Redesigning a minibinder against an HTH arsR-type domain-containing protein

The target was an HTH arsR-type domain-containing protein from Pseudomonadota.

Target sequence: MIDVDLAHKALAHPFRRIVLRWLKAPDTLLANAARLRSQHGVPLSSIAARSGLSQSTVSAHIAVLCEAGLIVATQVGQWRFVARDDSGIAAFVAQVVSDL

Starting binder sequence: MAEEELKAIFEALERKDLEEAKRLFKEFAKKNGLNPEHARAQESQIDSFISLRRKGELSDEEAEDMVALNKVHLILRVERLFPGLRRFLRRFA

In silico complex, binder last:
Amino acid sequence: MIDVDLAHKALAHPFRRIVLRWLKAPDTLLANAARLRSQHGVPLSSIAARSGLSQSTVSAHIAVLCEAGLIVATQVGQWRFVARDDSGIAAFVAQVVSDL
Amino acid sequence: MAEEELKAIFEALERKDLEEAKRLFKEFAKKNGLNPEHARAQESQIDSFISLRRKGELSDEEAEDMVALNKVHLILRVERLFPGLRRFLRRFA
């Protein structure tokens, strides 16, 4: 079950939409970064390195996306990894199609 | 020049001479005005790699993955500063 209001709010920011795009279709560099723990996605630090934003700024955006159920963050040791939540995204899209 | 300095950093990372990689990176970052927050983040990541190796907490495969991670982050950060070096930098990925 997806909170549609949180999902719309999370997607209202351009950078958060960019993050979802990068996670959907990682280029060679992000794919290489993800190999450290491939089943858990891309390191948050790699998103920061690519965007040029601080890790704290990226972390705040990641938290919004996580709360909305659109991505999953996993702590492995000292690294935080980020991946798409495919079921959450699918639920949101289905709800949008149903309501609009 | 910047290409020779960068090559030396990448080579140090590849041979896992991590103290040398850190030293060379610090010199490069200062000389070329890399954003201080991103410079510290890169250094901290190399320090993390050093620490995990000293503790014996990385398999050989994980150590290679850490080399790859450090190289990717270096490429991403430096190409923002030197867009004209993008093709050169991507050879190390």
């Amino acid at each position: 079950m997806i909170d549609v209001d949180l999902a719309h709010k999370a997607l209202a920011h351009p950078f958060r939409r960019i993050v979802l795009r990068w996670l959907k279709a990682p280029d060679t560099l992000l794919a290489n970064a993800a190999r450290l723990r491939s089943q858990h996605g891309v390191p948050l630090s790699s998103i920061a390195a690519r965007s040029g934003l601080s890790q704290s700024t990226v972390s705040a955006h990641i938290a919004v996306l996580c709360e909305a159920g659109l991505i999953v963050a996993t702590q492995v040791g000292q690294w935080r990894f980020v991946a798409r939540d495919d079921s959450g995204i699918a639920a949101f899209v289905a709800q949008v199609v149903s309501d609009l | 020049m910047a290409e020779e300095e960068l090559k030396a950093i990448f080579e140090a990372l590849e041979r896992k001479d991590l103290e040398e990689a850190k030293r060379l990176f610090k010199e490069f970052a200062k000389k070329n005005g890399l954003n201080p927050e991103h410079a510290r983040a890169q250094e901290s990541q190399i320090d993390s790699f050093i620490s995990l190796r000293r503790k014996g907490e990385l398999s050989d495969e994980e150590a290679e993955d850490m080399v790859a991670l450090n190289k990717v982050h270096l490429i991403l950060r430096v190409e923002r500063l030197f867009p004209g070096l993008r093709r050169f930098l991507r050879r190390f990925a």

Every structure and binding outcome described here came from computation, not from experiment.

Candidate 1. I75L and R77H were made together in helix 4 of the starting binder, where I75 had no steady target contact and R77 rested against target A49. The pair was predicted to be very harmful, so the starting design remained the incumbent. The variant could not be placed on the target with confidence, and the effects of the two replacements could not be separated.

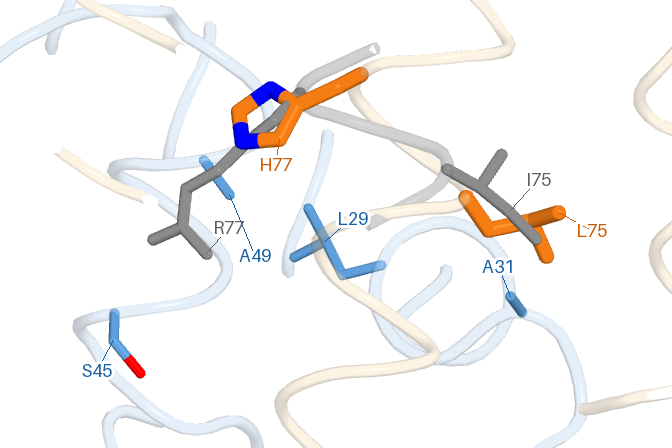
Binder replacements I75L and R77H, with old side chains in gray, new ones in orange, and target L29, A31, S45 and A49 in blue. Here and below, any dashes link polar atoms that lie close in one sampled model; only those that persist from model to model count as bonds in the text.

Candidate 2. L76V shortened a helix 4 leucine that lay against target A49 and R50, while R90E reversed a helix 5 charge with no regular partner on the target. Together they were expected to reduce affinity sharply. No reliable binding pose emerged. Valine has less reach than leucine and suits a helix less well, which may have mattered, although R90E could also have contributed.

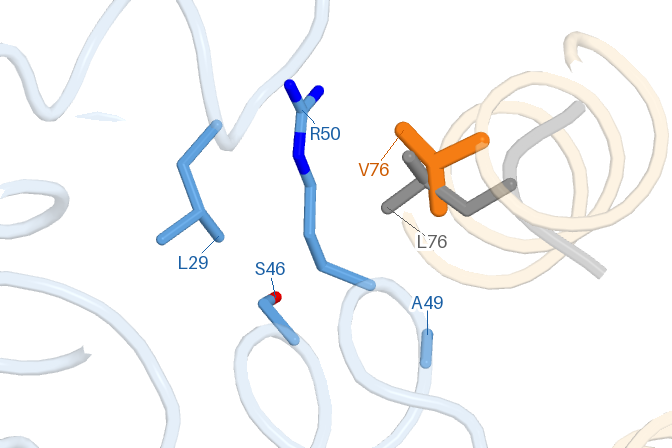
Binder L76V beside target L29, S46, A49 and R50.

Candidate 3. R77V alone replaced the binder arginine that packed against target A49. It was computed to be unfavorable. The valine only grazed A49, binder H73 lost its hydrogen bond to target S46 and its packing on A49, and binder H38 lost its hydrogen bond to the target G52 backbone. Binder Q45 picked up target S45 and W79, and binder L69 reached target F81. The shorter side chain seemed to let the interface settle into a poorer arrangement.

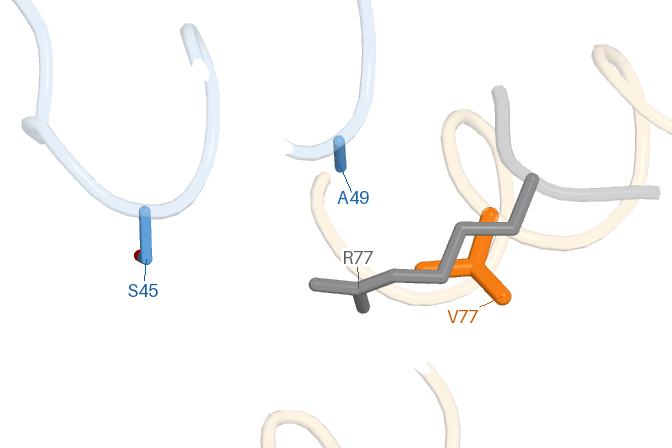
Binder R77V with target S45 and A49.

Candidate 4. Q45Y put an aromatic ring in binder helix 3, where the glutamine had just brushed target S45, and A93L enlarged the binder's C-terminal residue, which had no persistent contact. This combination was predicted to do considerable harm. With no trustworthy model of the complex, there were no contacts to explain why.

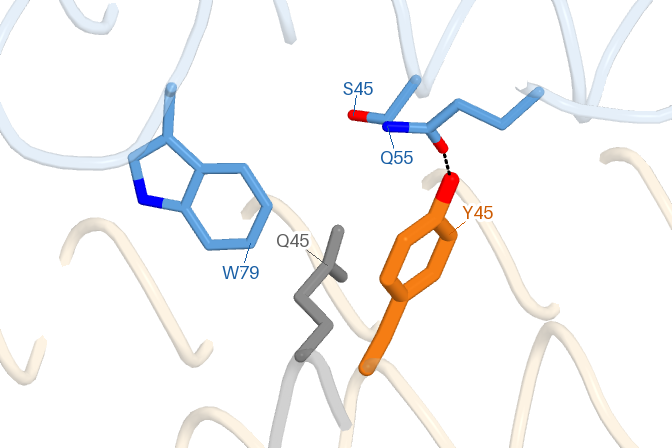
Binder Q45Y near target S45, Q55 and W79.

Candidate 5. S48H, L69F and H73S came as a set. Binder S48 in helix 3 made no steady contact; in helix 4, L69 touched target L36, and H73 lay across target S45, S46 and A49, hydrogen-bonding to S46. The set was computed to be strongly unfavorable, and its position on the target was uncertain. Serine could hardly have covered the same surface as histidine, but the other replacements may have shared the blame.

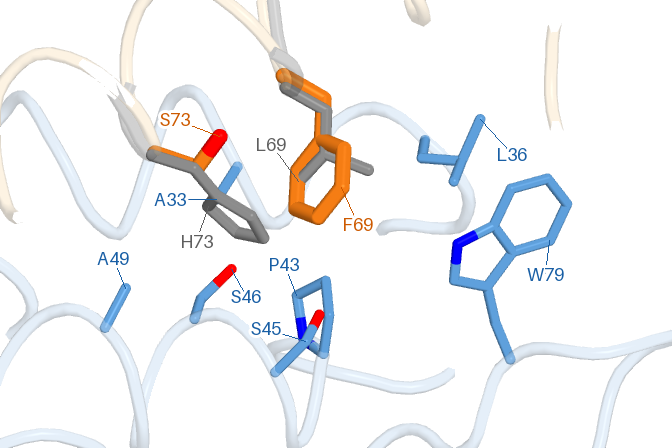
Binder L69F and H73S, overlaid on the incumbent's pose, with target L36, S45, S46, A49 and W79.

Candidate 6. H73F exchanged only that histidine, the binder's partner for target S45, S46 and A49. The replacement was expected to reduce affinity greatly. No convincing pose was found. Phenylalanine keeps a flat ring but lacks the hydrogen-bonding nitrogens, so this serine-lined patch probably called for histidine's polarity or its smaller size.

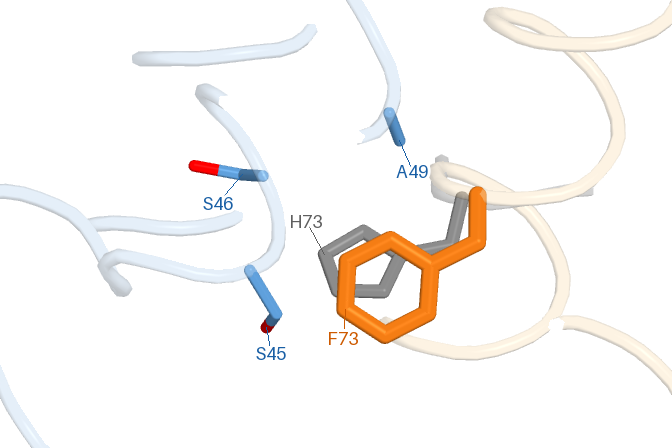
Binder H73F and target S45, S46 and A49.

Candidate 7. E37Q, V72D and R87E altered binder helices 3, 4 and 5, respectively. E37 had skimmed target S54, V72 had lightly touched target L29 and A33, and R87 had no stable contact. The trio was expected to enhance affinity greatly and became the incumbent. D72 nestled against target L30, A31 and N32, hydrogen-bonding to the backbone of A31, N32 and A33 and to the N32 side chain. Binder A68 and K71 also closed onto this loop. A carboxylate is well suited to exposed backbone NH groups, and neither Q37 nor E87 engaged the target, so V72D was the likeliest cause, though it was not tested alone.

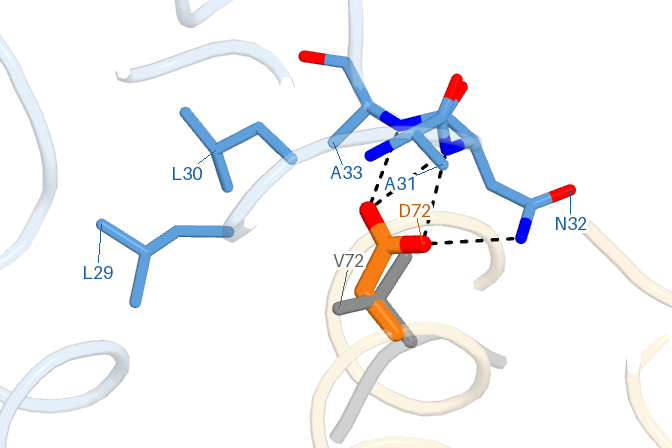
Binder V72D alongside target L29, L30, A31, N32 and A33.

Candidate 8. E61R, A68V and K71E all fell in binder helix 4. E61 had formed a salt bridge with target R35, A68 had sat against target N32 and A33, and K71 had leaned on N32. The outcome was computed to be unfavorable. R61 and E71 kept only glancing contacts, V68 moved over to target R35 and L36, and hydrogen bonds from binder D72 to target A33 and from the binder F92 backbone to target N32 disappeared. A looser hold on the loop was a plausible cause, as was placing a positive charge near R35.

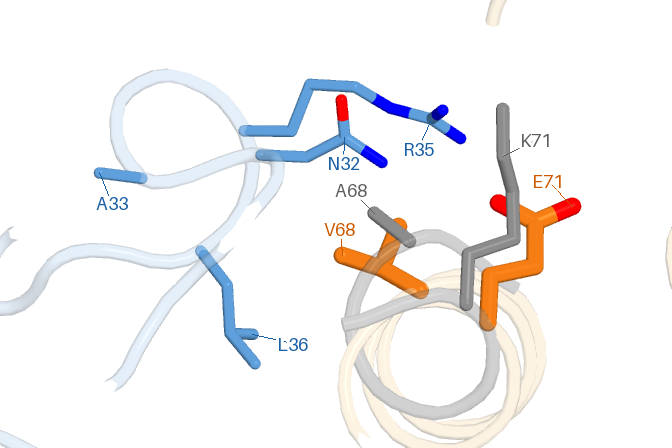
Binder A68V and K71E with target N32, A33, R35 and L36.

Candidate 9. E62K and D65N removed two acids from binder helix 4. E62 had scarcely reached target Q78, whereas D65 had a salt bridge to target R35 and packed against target L36 and W79. The pair was predicted to be harmless but brought no gain, and the incumbent stayed. K62 had no steady contact and N65 retained only L36, suggesting that the D65 salt bridge was dispensable in this setting.

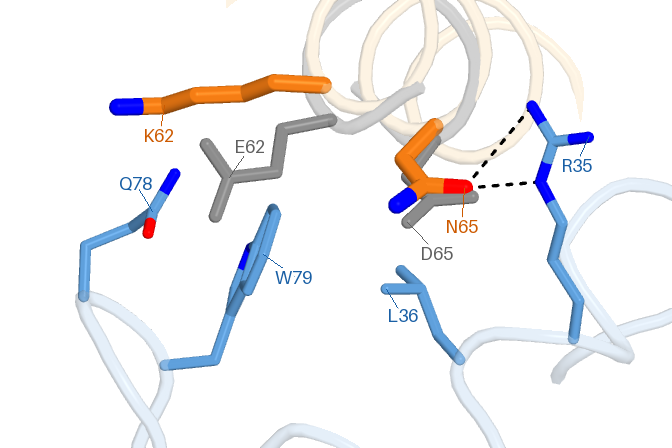
Binder D65N and E62K near target R35, L36, Q78 and W79.

Candidate 10. E61D, D65E and A68S were conservative replacements of the two binder acids paired with target R35 and of the alanine against target N32 and A33. They were expected to reduce affinity. D61 lost steady contact, E65 touched target R35 and L36 without a salt bridge, and S68 kept the alanine's neighbors. Losing the ion pairs at both positions together may have been costly, or the added bulk at 65 or 68 may have fitted poorly.

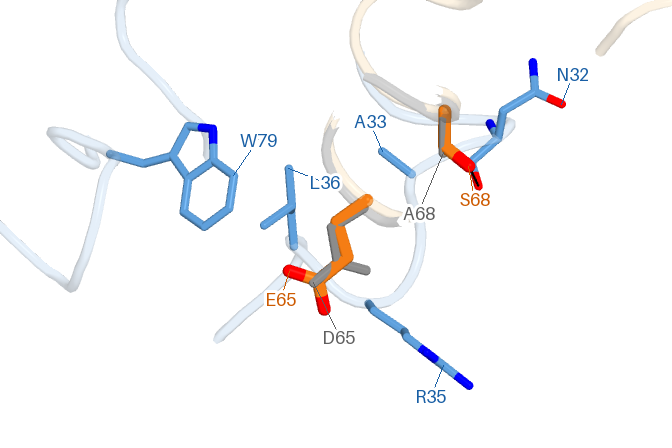
Binder D65E and A68S among target N32, A33, R35, L36 and W79.

Candidate 11. A93K lengthened the binder's terminal residue, which in the incumbent made only marginal contact with target A31 and N32. Predicted to be helpful, it was carried forward. K93 packed against A31, and elsewhere binder R80 gained a hydrogen bond to the target R50 backbone. No salt bridge appeared, so the lysine probably contributed more through its reach than its charge.

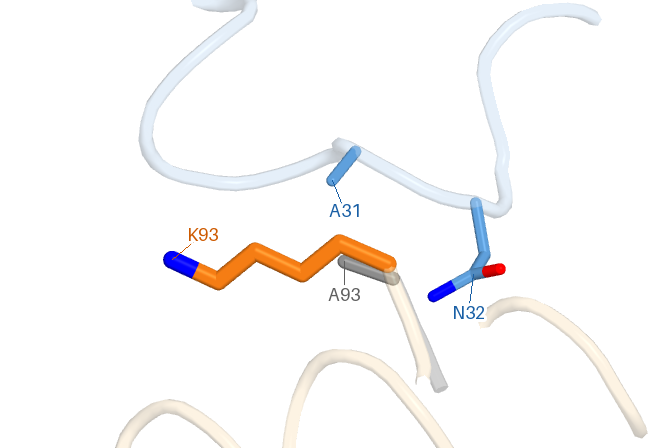
Binder A93K next to target A31 and N32.

Candidate 12. L52A trimmed a binder helix 3 leucine that grazed target Q78. Predicted affinity was essentially unchanged, and the leucine was kept. A52 made no lasting contact, binder K71 stopped packing against target N32, and binder R80 traded its hydrogen bond to target R50 for contact with target G52. None of the lost contacts appeared decisive.

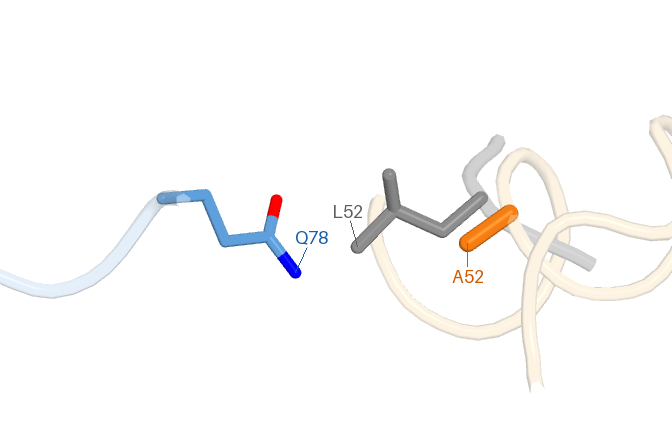
Binder L52A with target Q78.

Candidate 13. K71Y replaced the binder lysine that, in the incumbent, both touched and hydrogen-bonded to target N32. This was predicted to be harmful. The tyrosine only brushed N32, and a new hydrogen bond from binder R80 to the target S51 backbone did not compensate. Since candidate 12 had shed the lysine's packing without penalty, its hydrogen bond looked like the more important loss.

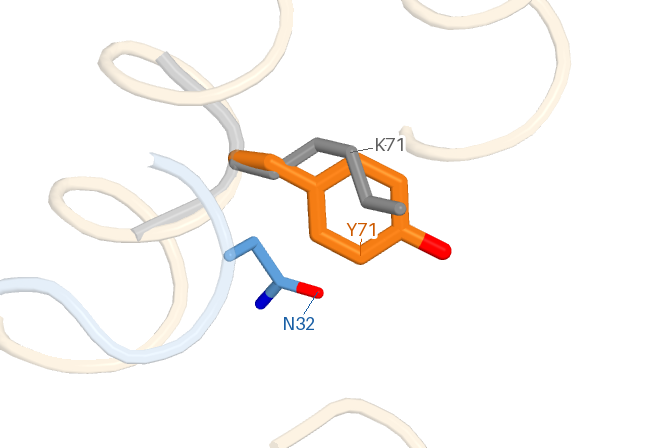
Binder K71Y beside target N32.

Candidate 14. L69Y and F92Y introduced tyrosines where binder L69 packed against target L36 and W79 and where the backbone of binder F92, in helix 5, hydrogen-bonded to target N32. They were computed to be highly unfavorable. Y92 preserved the backbone bond, and Y69 kept the leucine's partners while adding target P43 and a hydrogen bond to target S45. However, binder D65 came off L36 and binder K71 let go of N32, as though the larger ring at 69 had displaced its neighbors.

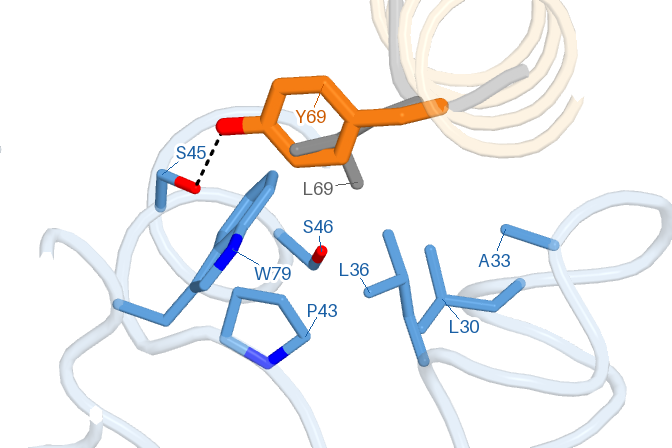
Binder L69Y with target L36, P43, S45 and W79.

Candidate 15. L69Y, at the same site against target L36 and W79, was now paired with K93A, which removed the binder lysine resting on target A31. This pairing was expected to reduce affinity severely. A93 merely skimmed target N32, Y69 again bonded to target S45, and binder D65 and K71 lost the same contacts as before. Undoing A93K presumably cost something, but the recurring losses pointed to the shared tyrosine as a poor fit despite its new hydrogen bond.

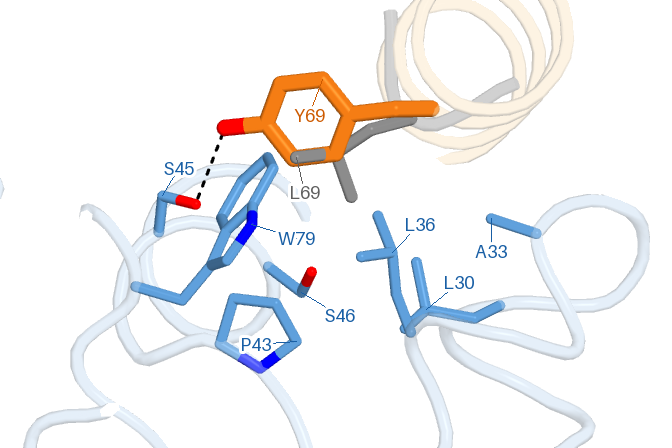
Binder L69Y amid target L30, A33, L36, S45 and W79.

Candidate 16. Q45E placed an acid at a binder helix 3 position that had no steady contact in the incumbent, and E61D shortened the binder acid salt-bridged to target R35. The pair was computed to be favorable and was adopted. E45 lightly touched target S45 and Q55, while D61 stayed against R35 without the salt bridge. These contacts did not explain the gain. E61D had also been part of the unfavorable candidate 10, and neither replacement could be credited alone.

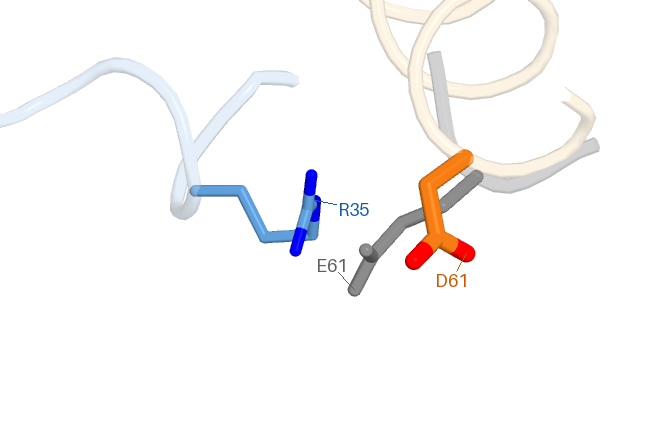
Binder E61D beside target R35.

The best design overall was candidate 16, which carried E37Q, Q45E, E61D, V72D, R87E and A93K. Its interface was modelled with confidence, and it was predicted to bind far better than the starting binder.

Final binder sequence: MAEEELKAIFEALERKDLEEAKRLFKEFAKKNGLNPQHARAQESEIDSFISLRRKGELSDDEAEDMVALNKDHLILRVERLFPGLREFLRRFK

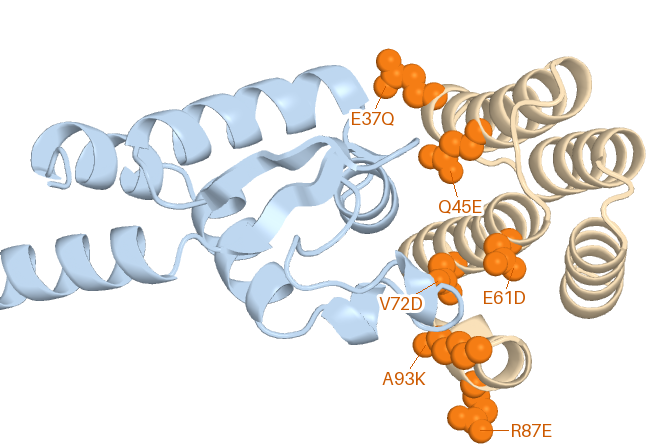
The whole final complex, with the target in pale blue, the binder in pale orange and side chains that differ from the start as orange spheres.

The predictions favored a binder that laid helix 4 across the target and held the target's L30 to A33 loop through hydrogen bonds. Aspartate at binder position 72 appeared central to that hold, supported by a small alanine at 68, a lysine at 71 and the backbone of 92 bonding to target N32, and a lysine at 93 reaching target A31. Against the target's S45 to G52 stretch, the preferred arrangement kept a polar histidine at binder position 73, leucine at 76 and long arginines at 77 and 80, with binder H38 bonding to the G52 backbone. Binder M66 and L69 supplied nonpolar packing for the patch formed by target L36 and W79. Aspartates at binder positions 61 and 65 faced target R35, although neither position's salt bridge seemed essential on its own.

The clearest things to avoid in the binder were phenylalanine at 73, valine at 77 and tyrosine at 71, each predicted to be harmful by itself, along with tyrosine at 69, which appeared in two strongly unfavorable candidates. In these models, extra contacts were generally a poor trade when they came at the expense of hydrogen bonds to the target's loop or to its S46.